Reading antibody mutations against a VRR-NUC domain-containing protein

The target is a VRR-NUC domain-containing protein from Micrococcales: MTARDMLAAGMTEDQLQRAVQERATRHGWRWHHETDSRRSNAGLPDLVMVHPVQRRIAFWELKRQSPRAKATDEQRAWLDDAAAAGAEAAIIRPIDLLDGTVDAMLAQRPNHL

The starting antibody Fv, numbered sequentially along each chain: VH: EVQLVESGGGLVKPGGSLRLSCAASGFTFSNYFMSWVRQTPEKRLEWVATIFNEEGIAYFPDSVQGRFTISRDNAKNSLYLQMNSLRAEDTAVYYCARLDFDRPSEDLDSWGQGTTVTVSS VL: DIVMTQTPLSLSVTPGQPASISCKSSQSLLDSNGLNMLNWYLQKPGQSPQLLIYLASKRFSGVPDRFSGSGSGTDFTLKISRVEAEDVGVYYCLQNLEFPFTFGGGTKVEIK

Here is the predicted structure of the unmutated complex.
């Protein structure tokens, strides 16, 4: 097991949330994170992001690095619908932050055809 | 400006104990994993401990496992190393350093000035 | 544990001349993504270590471009294209692939 895997297992959801939000801001994304689940519809992912320059919309669910930290069925359905509608949808875990995947996903893409 | 300032070093006899502290400023302390690294009189660098969070999830090399404990207080921006059953080979300058999980692979990117621990009869 | 071997133990360099430091690991430092988990640090006289190079070849912020790192797997090199007086100190490699993190024994660089 690599040190990165061990560090990912130790990261709290709050640490992950703060780091992902900072990375999104650095990459030019505007984001919203819901802090009170009573005020959102069931299944809405934790993080909603738009990048107006790149014309991108993303919905990310944030989870700890644990098999027991799973997206609910409603969250999975929401992510599937977002993807079918052409948005970027993902479940993000600490390993994705630590191995550079989050930065790659947020980065400016080459022009699309 | 990132600052890490160690304290609590001193002269202690074999079998004794010391508690080291590290005061952090200039960054969001709770967003970083924290480590202790020591430098022996022979100028060898040795990793000593890493702590992940306030719940005390931590890793140590075999040389200090069971003798040292590491803790942090995020509200006080502080990192601690409790050293028990000290041995002559623990004589070193002890540095605190951070692991920057916002920039993967830039581990130990900031170090304090160090505090000296001397274990001698 | 991954053993890190640095050579030479010391270098005396005329200012403006190049310097080269070798670091070898007892195991491959490639992670699952093909990244080399190897850092270089400089400890100037009277100071704490400072990060120079990460991922074997990437310069840390503020590090002059006369420093370059290369290598892969088990064999790594730090090069200084033109040594300056401020480059004096002890250079260490670190593997950060696995705990315990392990350092090379150090290479002392002096001006002649």
């Amino acid at each position: 097991m690599t040190a990165r895997d061990m560090l990912a297992a130790g990261m709290t959801e709050d640490q992950l949330q703060r780091a992902v939000q900072e990375r999104a801001t650095r990459h030019g994304w505007r984001w919203h994170h819901e802090t009170d689940s009573r005020r959102s519809n069931a299944g809405l992912p934790d993080l909603v992001m738009v990048h107006p320059v790149q014309r991108r919309i993303a919905f990310w669910e944030l989870k700890r690095q644990s098999p027991r930290a799973k997206a609910t069925d409603e969250q999975r359905a929401w992510l599937d619908d977002a993807a079918a509608a052409g948005a970027e949808a993902a479940i993000i875990r600490p390993i994705d932050l630590l191995d550079g995947t989050v930065d790659a996903m947020l980065a400016q893409r080459p022009n699309h055809l | 400006e990132v600052q890490l300032v160690e304290s609590g070093g001193g002269l202690v006899k074999p079998g004794g104990s010391l508690r080291l502290s590290c005061a952090a400023s200039g960054f969001t302390f709770s967003n970083y994993f924290m480590s202790w690294v020591r430098q022996t009189p022979e100028k060898r660098l040795e990793w000593v401990a890493t702590i992940f969070n306030e719940e005390g999830i931590a890793y140590f090399p075999d040389s200090v496992q069971g003798r040292f404990t590491i803790s942090r207080d995020n509200a006080k921006n502080s990192l601690y190393l409790q050293m028990n059953s000290l041995r002559a080979e623990d004589t070193a300058v002890y540095y605190c350093a951070r692991l920057d999980f916002d920039r993967p692979s830039e581990d130990l990117d900031s170090w304090g000035q160090g505090t000296t621990v001397t274990v001698s009869s | 544990d991954i053993v890190m071997t640095q050579t030479p133990l010391s270098l005396s360099v005329t200012p403006g001349q190049p310097a080269s430091i070798s670091c070898k690991s007892s195991q491959s430092l490639l992670d699952s993504n093909g990244l080399n988990m190897l850092n270089w640090y400089l400890q100037k006289p009277g100071q704490s270590p400072q990060l120079l190079i990460y991922l074997a070849s990437k310069r840390f912020s503020g590090v002059p471009d006369r420093f370059s790192g290369s290598g892969s797997g088990t064999d790594f090199t730090l090069k200084i294209s033109r040594v300056e007086a401020e480059d004096v100190g002890v250079y260490y490699c670190l593997q950060n692939l696995e705990f315990p993190f392990t350092f090379g024994g150090g290479t002392k660089v002096e001006i002649k």

None of these binders has been made or tested, and all structures and binding effects are computed.

Q: The first candidate is heavy-chain R103G + light-chain N33K. R103 sits near the like-charged target R26, and N33 only grazes target R4 and D99. True or false: this candidate is predicted to bind less tightly than the starting baseline.

A: False; it is predicted to bind more tightly, and both mutations enter the baseline. K33 forms a salt bridge with target D99 and a hydrogen bond to T101, while heavy-chain E106 gains a salt bridge with target R4. Removing a repulsion and adding a charge pair could both help, but their effects cannot be separated.

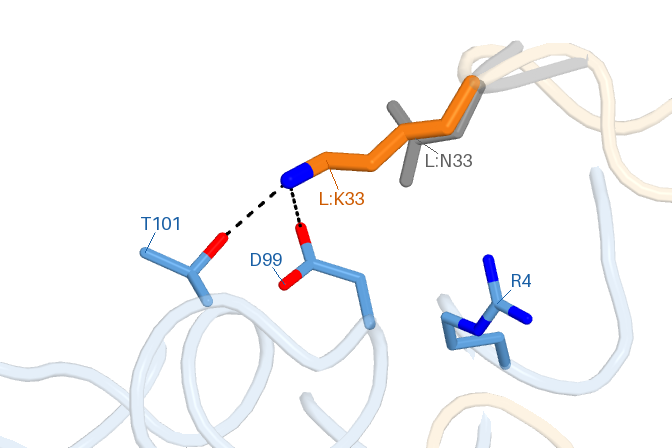
Light-chain N33K with target R4, D99 and T101, showing the old side chain in gray, the new in orange and the target's residues in blue. Each close-up shows one of several predicted models, with close polar atoms joined by dashes; some don't hold up in repeat predictions, and the text doesn't count them.

Q: Light-chain F99, in CDR-L3, rests against target A3, M6 and L7. Would F99Y hurt how this binder sticks?

A: Yes, it is predicted to hurt badly, so F99 stays. Tyrosine loses L7, and the salt bridge from light-chain K33 to target D99 disappears. This nonpolar patch probably accommodates the added hydroxyl poorly, shifting the wider interface.

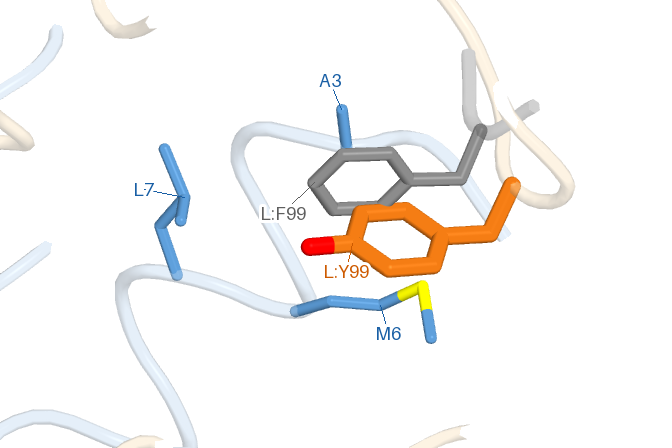
Light-chain F99Y with target A3, M6 and L7.

Q: Heavy-chain S30, in CDR-H1, just brushes target Q15 and R18. How would S30K change engagement with the target?

A: Predicted engagement is about the same, and S30 is kept. Lysine lies against R18 but brings a like charge close, so contact and repulsion may cancel.

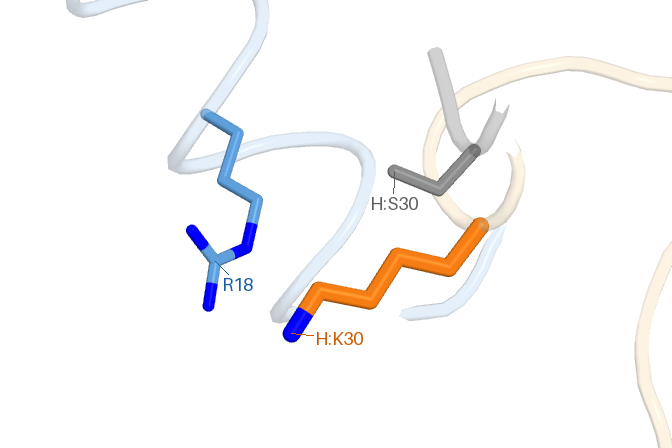
Heavy-chain S30K with target R18.

Q: Light-chain D31, in CDR-L1, makes a salt bridge with target R4. Does D31N leave binding unchanged?

A: Yes, roughly, in the prediction, and the baseline stands. Neutral asparagine hardly reaches R4. The bridge may be dispensable because heavy-chain E106 also pairs with that arginine.

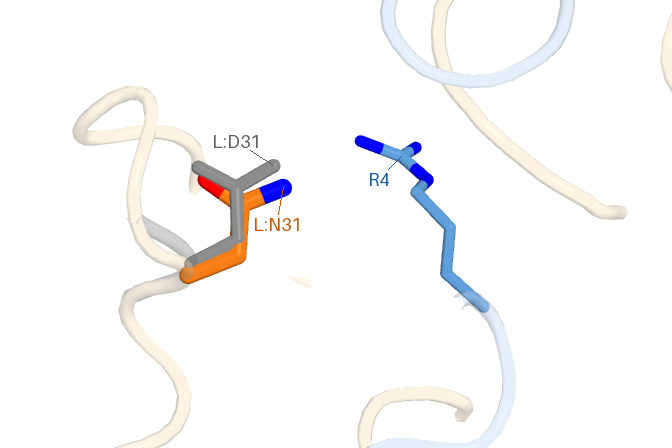
Light-chain D31N with target R4.

Q: Heavy-chain P104, in CDR-H3, hydrogen-bonds through its backbone to target R4, the partner of light-chain D31. Could you tell me whether heavy-chain P104F + light-chain D31Q tends to improve or spoil binding?

A: It is predicted to spoil it, and neither mutation is kept. F104 retains the backbone bond and meets target G100, but Q31 gives up the salt bridge, and heavy-chain D102 loses its own with target R26. Since D31N is tolerated, the bulky ring is a suspect, though glutamine could also be responsible.

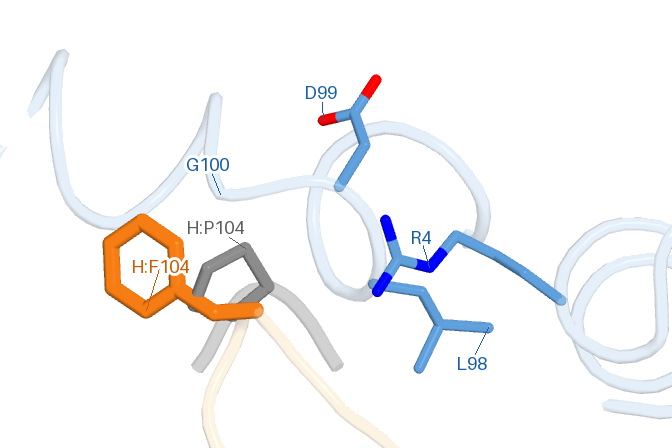
Heavy-chain P104F with target R4, L98, D99 and G100.

Q: Heavy-chain F33, in CDR-H1, covers target L7 and M11. True or false: the F33L candidate is predicted to bind less tightly than the baseline.

A: True; predicted binding weakens, so F33 remains. Leucine touches L7 but loses M11, and heavy-chain F52 and N53 lose hydrogen bonds to target Q15 and G10. The broad ring probably fills this surface and helps seat the neighbouring loop.

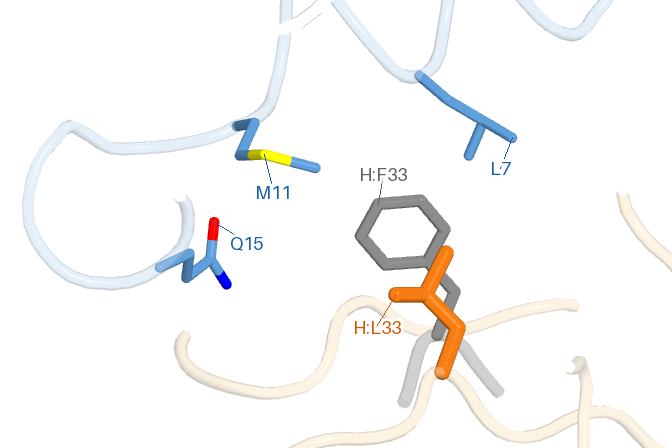
Heavy-chain F33L with target L7, M11 and Q15.

Q: Heavy-chain L99, in CDR-H3, leans on target L7. Would L99F hurt how the binder sticks?

A: Yes, it is predicted to hurt, and leucine stays. Phenylalanine touches the same residue, so the contacts do not explain the decline. The ring may be too large for the space.

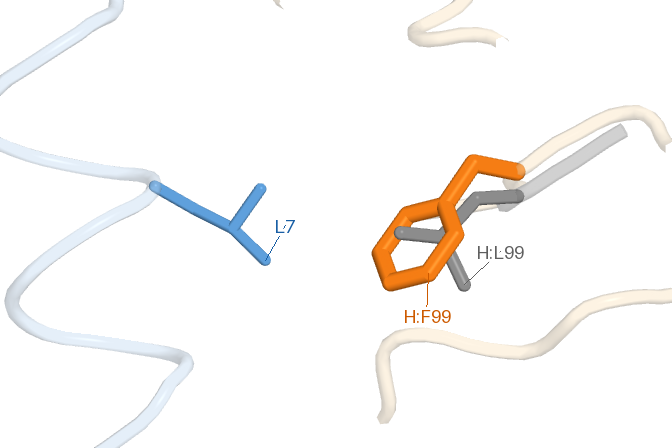
Heavy-chain L99F with target L7.

Q: Heavy-chain P104 holds target R4 through a backbone hydrogen bond. How would P104G change engagement?

A: It strengthens predicted engagement and joins the baseline. The backbone bond survives, heavy-chain N31 gains a hydrogen bond to target E22, and heavy-chain F101 trades its backbone bond to target R23 for packing against it. A small, flexible residue may let CDR-H3 settle better, which would also fit the poorer result of the pair containing P104F.

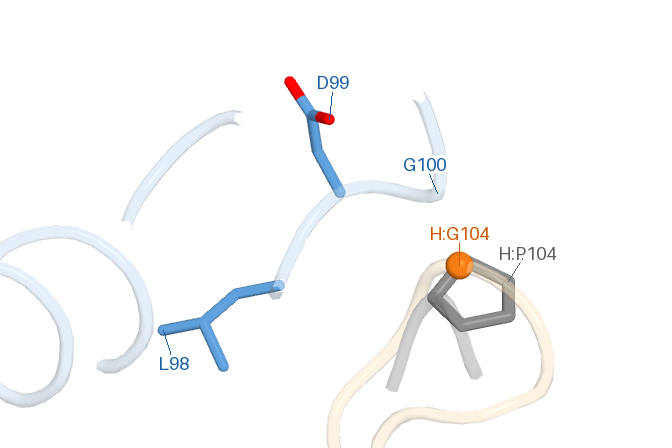
Heavy-chain P104G with target L98, D99 and G100.

Q: Heavy-chain D102 forms salt bridges with target R23 and R26, while light-chain E98 skims target M1, T2 and A3. Does heavy-chain D102E + light-chain E98Y leave binding unchanged?

A: Yes, modelled binding is about level, and neither is adopted. E102 keeps the bridge to R26 but loses R23, and Y98 settles against M1 and T2. The changes may offset each other, or both may matter little.

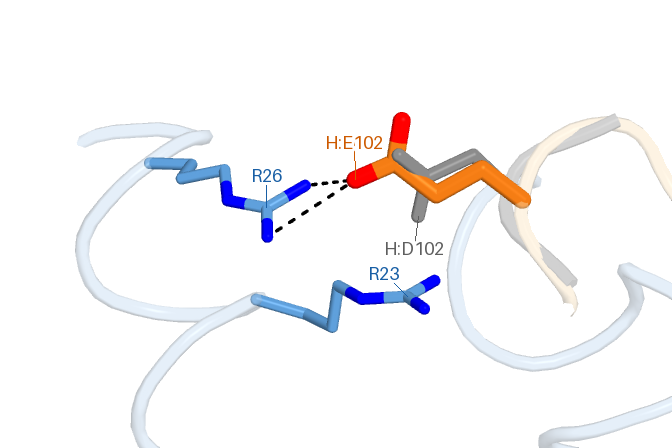
Heavy-chain D102E with target R23 and R26.

Q: Heavy-chain F52, in CDR-H2, contacts target M6, L7 and G10, and its backbone bonds to Q15. Would you expect F52V to improve or spoil binding?

A: It is predicted to improve it, and V52 is carried forward. Valine gives up M6 but picks up M11 and keeps the other contacts, while heavy-chain Y59 gains a hydrogen bond to the backbone of target M6. A compact side chain probably lets the loop fit more closely against this helix.

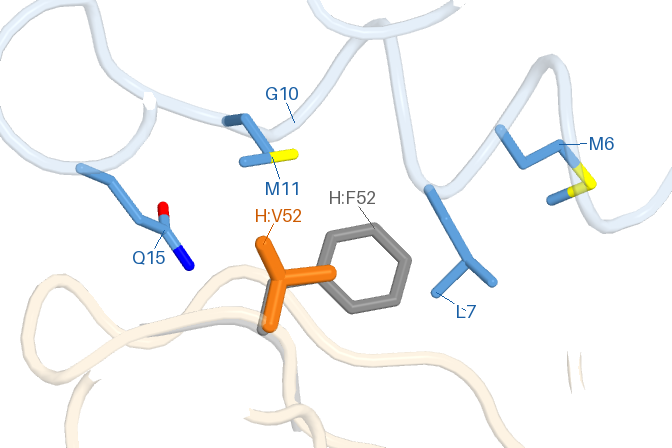
Heavy-chain F52V with target M6, L7, G10, M11 and Q15.

Q: Heavy-chain F101, in CDR-H3, lies against target R23, L97 and L98. True or false: the F101M candidate is predicted to bind less tightly than the baseline.

A: False; predicted binding is roughly equal, and F101 is retained. Methionine packs only against L98, but its backbone bonds to R23. That exchange may make up for losing the ring.

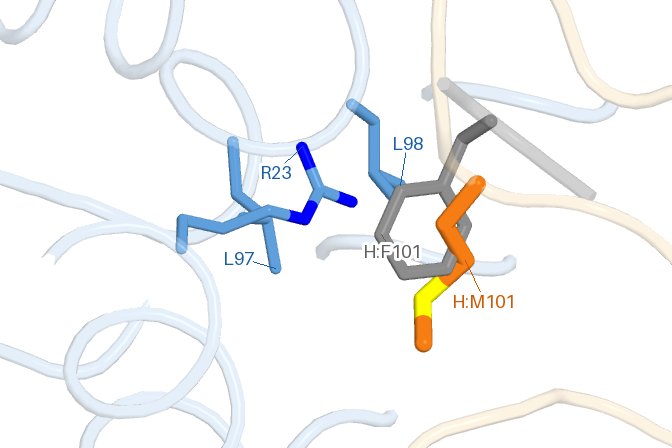
Heavy-chain F101M with target R23, L97 and L98.

Q: Light-chain E98, in CDR-L3, still makes only glancing contact with target M1, T2 and A3. Would E98Y on its own hurt binding?

A: No, no real effect is predicted, and the baseline holds. Tyrosine rests on M1 and T2, and light-chain L97 also meets T2. The tip of the target chain may be too exposed or mobile to reward extra contact.

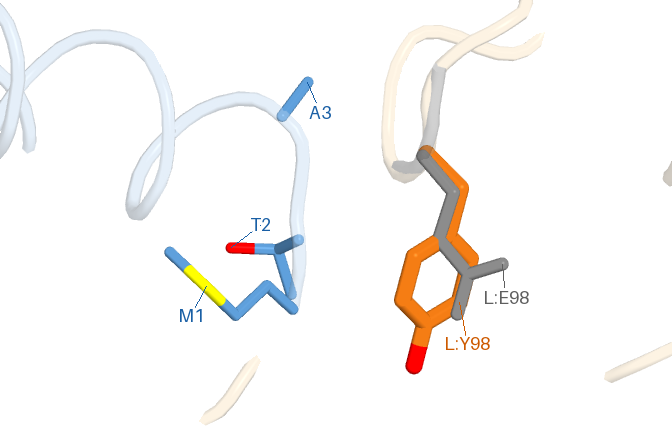
Light-chain E98Y with target M1, T2 and A3.

Q: Heavy-chain N53, in CDR-H2, hydrogen-bonds to target Q15 and the backbone of G10. How would N53L change engagement?

A: It weakens predicted engagement, so N53 stays. Leucine packs against M11 and Q15 but cannot make those bonds, and heavy-chain V52 loses its hold on target L7, M11 and Q15. A new salt bridge from heavy-chain E54 to target R18 evidently does not compensate. The asparagine amide likely anchors the loop.

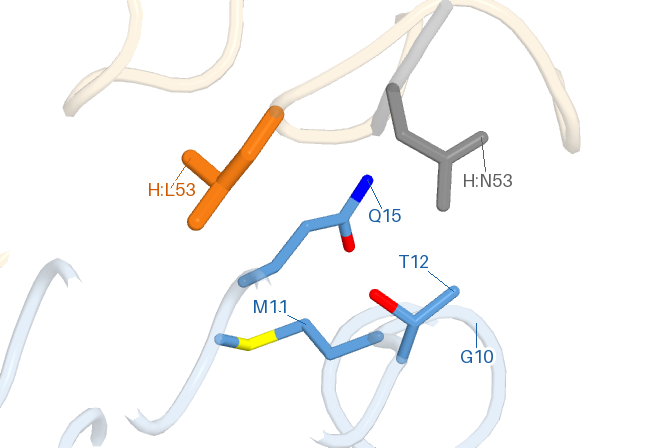
Heavy-chain N53L with target G10, M11, T12 and Q15.

Q: Heavy-chain N31 touches target A19 and hydrogen-bonds to E22, while light-chain E98 grazes target M1, T2 and A3. Does heavy-chain N31Q + light-chain E98I leave binding unchanged?

A: Yes, the prediction is much the same, and neither is kept. Q31 lies against E22 without the hydrogen bond, and I98 is as loosely engaged as the glutamate. Both positions seem tolerant, though opposing effects could be hidden.

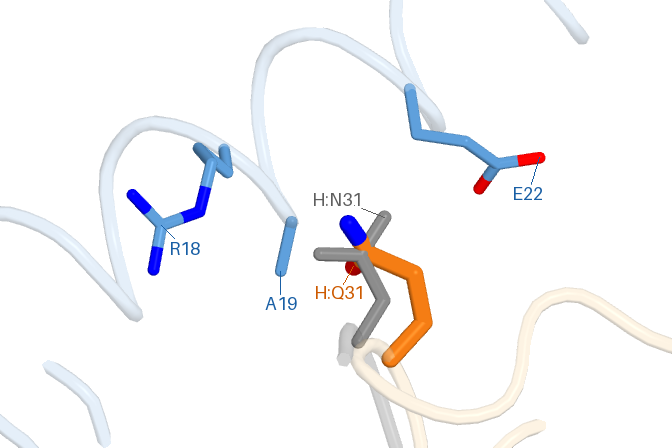
Heavy-chain N31Q with target R18, A19 and E22.

Q: Heavy-chain E106, in CDR-H3, contacts target L7 and forms a salt bridge with R4, while light-chain E98 skims the target's N-terminus. Can you say whether heavy-chain E106L + light-chain E98Y tends to improve or spoil binding?

A: It is predicted to do neither, and the baseline is unchanged. L106 loses the bridge but packs against A3, R4 and L7, and Y98 again meets M1 and T2. Since E98Y alone is about neutral, leucine's packing plausibly replaces the charge pair, with light-chain D31 still holding R4.

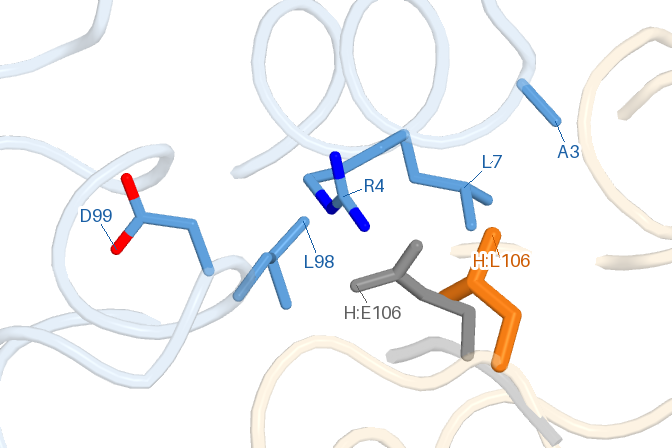
Heavy-chain E106L with target A3, R4, L7, L98 and D99.

The best design carries heavy-chain F52V + R103G + P104G and light-chain N33K. It is predicted to bind far better than the start, with a confidently modelled interface.

Its sequence is: VH: EVQLVESGGGLVKPGGSLRLSCAASGFTFSNYFMSWVRQTPEKRLEWVATIVNEEGIAYFPDSVQGRFTISRDNAKNSLYLQMNSLRAEDTAVYYCARLDFDGGSEDLDSWGQGTTVTVSS VL: DIVMTQTPLSLSVTPGQPASISCKSSQSLLDSKGLNMLNWYLQKPGQSPQLLIYLASKRFSGVPDRFSGSGSGTDFTLKISRVEAEDVGVYYCLQNLEFPFTFGGGTKVEIK

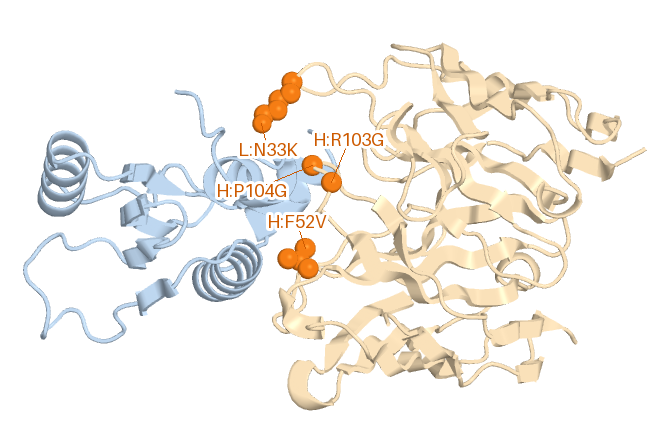
The final complex, with the target in pale blue, the binder in pale orange and side chains that differ from the start as orange spheres.

The predictions favor closely fitted nonpolar side chains over the target's A3, M6, L7, G10 and M11: phenylalanine at light-chain 99 and heavy-chain 33, leucine at heavy-chain 99 and valine at heavy-chain 52. Beside them, they favor asparagine at heavy-chain 53 to bond with target G10 and Q15. In CDR-H3 they favor glycine at 104, with phenylalanine or methionine at 101 against target L98.

Around this core, the favored design matches charges. Heavy-chain D102 faces target R23 and R26, and light-chain K33 faces target D99, a pairing tested only together with glycine replacing heavy-chain R103. Target R4 pairs with light-chain D31 and heavy-chain E106, though either bridge appears expendable while the other acid remains.

The predictions disfavor, above all, a hydroxyl on light-chain F99. They also argue against shrinking heavy-chain F33, enlarging heavy-chain L99, making heavy-chain N53 nonpolar and, less certainly, placing a ring at heavy-chain 104. Extra contact at heavy-chain 30 or light-chain 98 brings no predicted gain.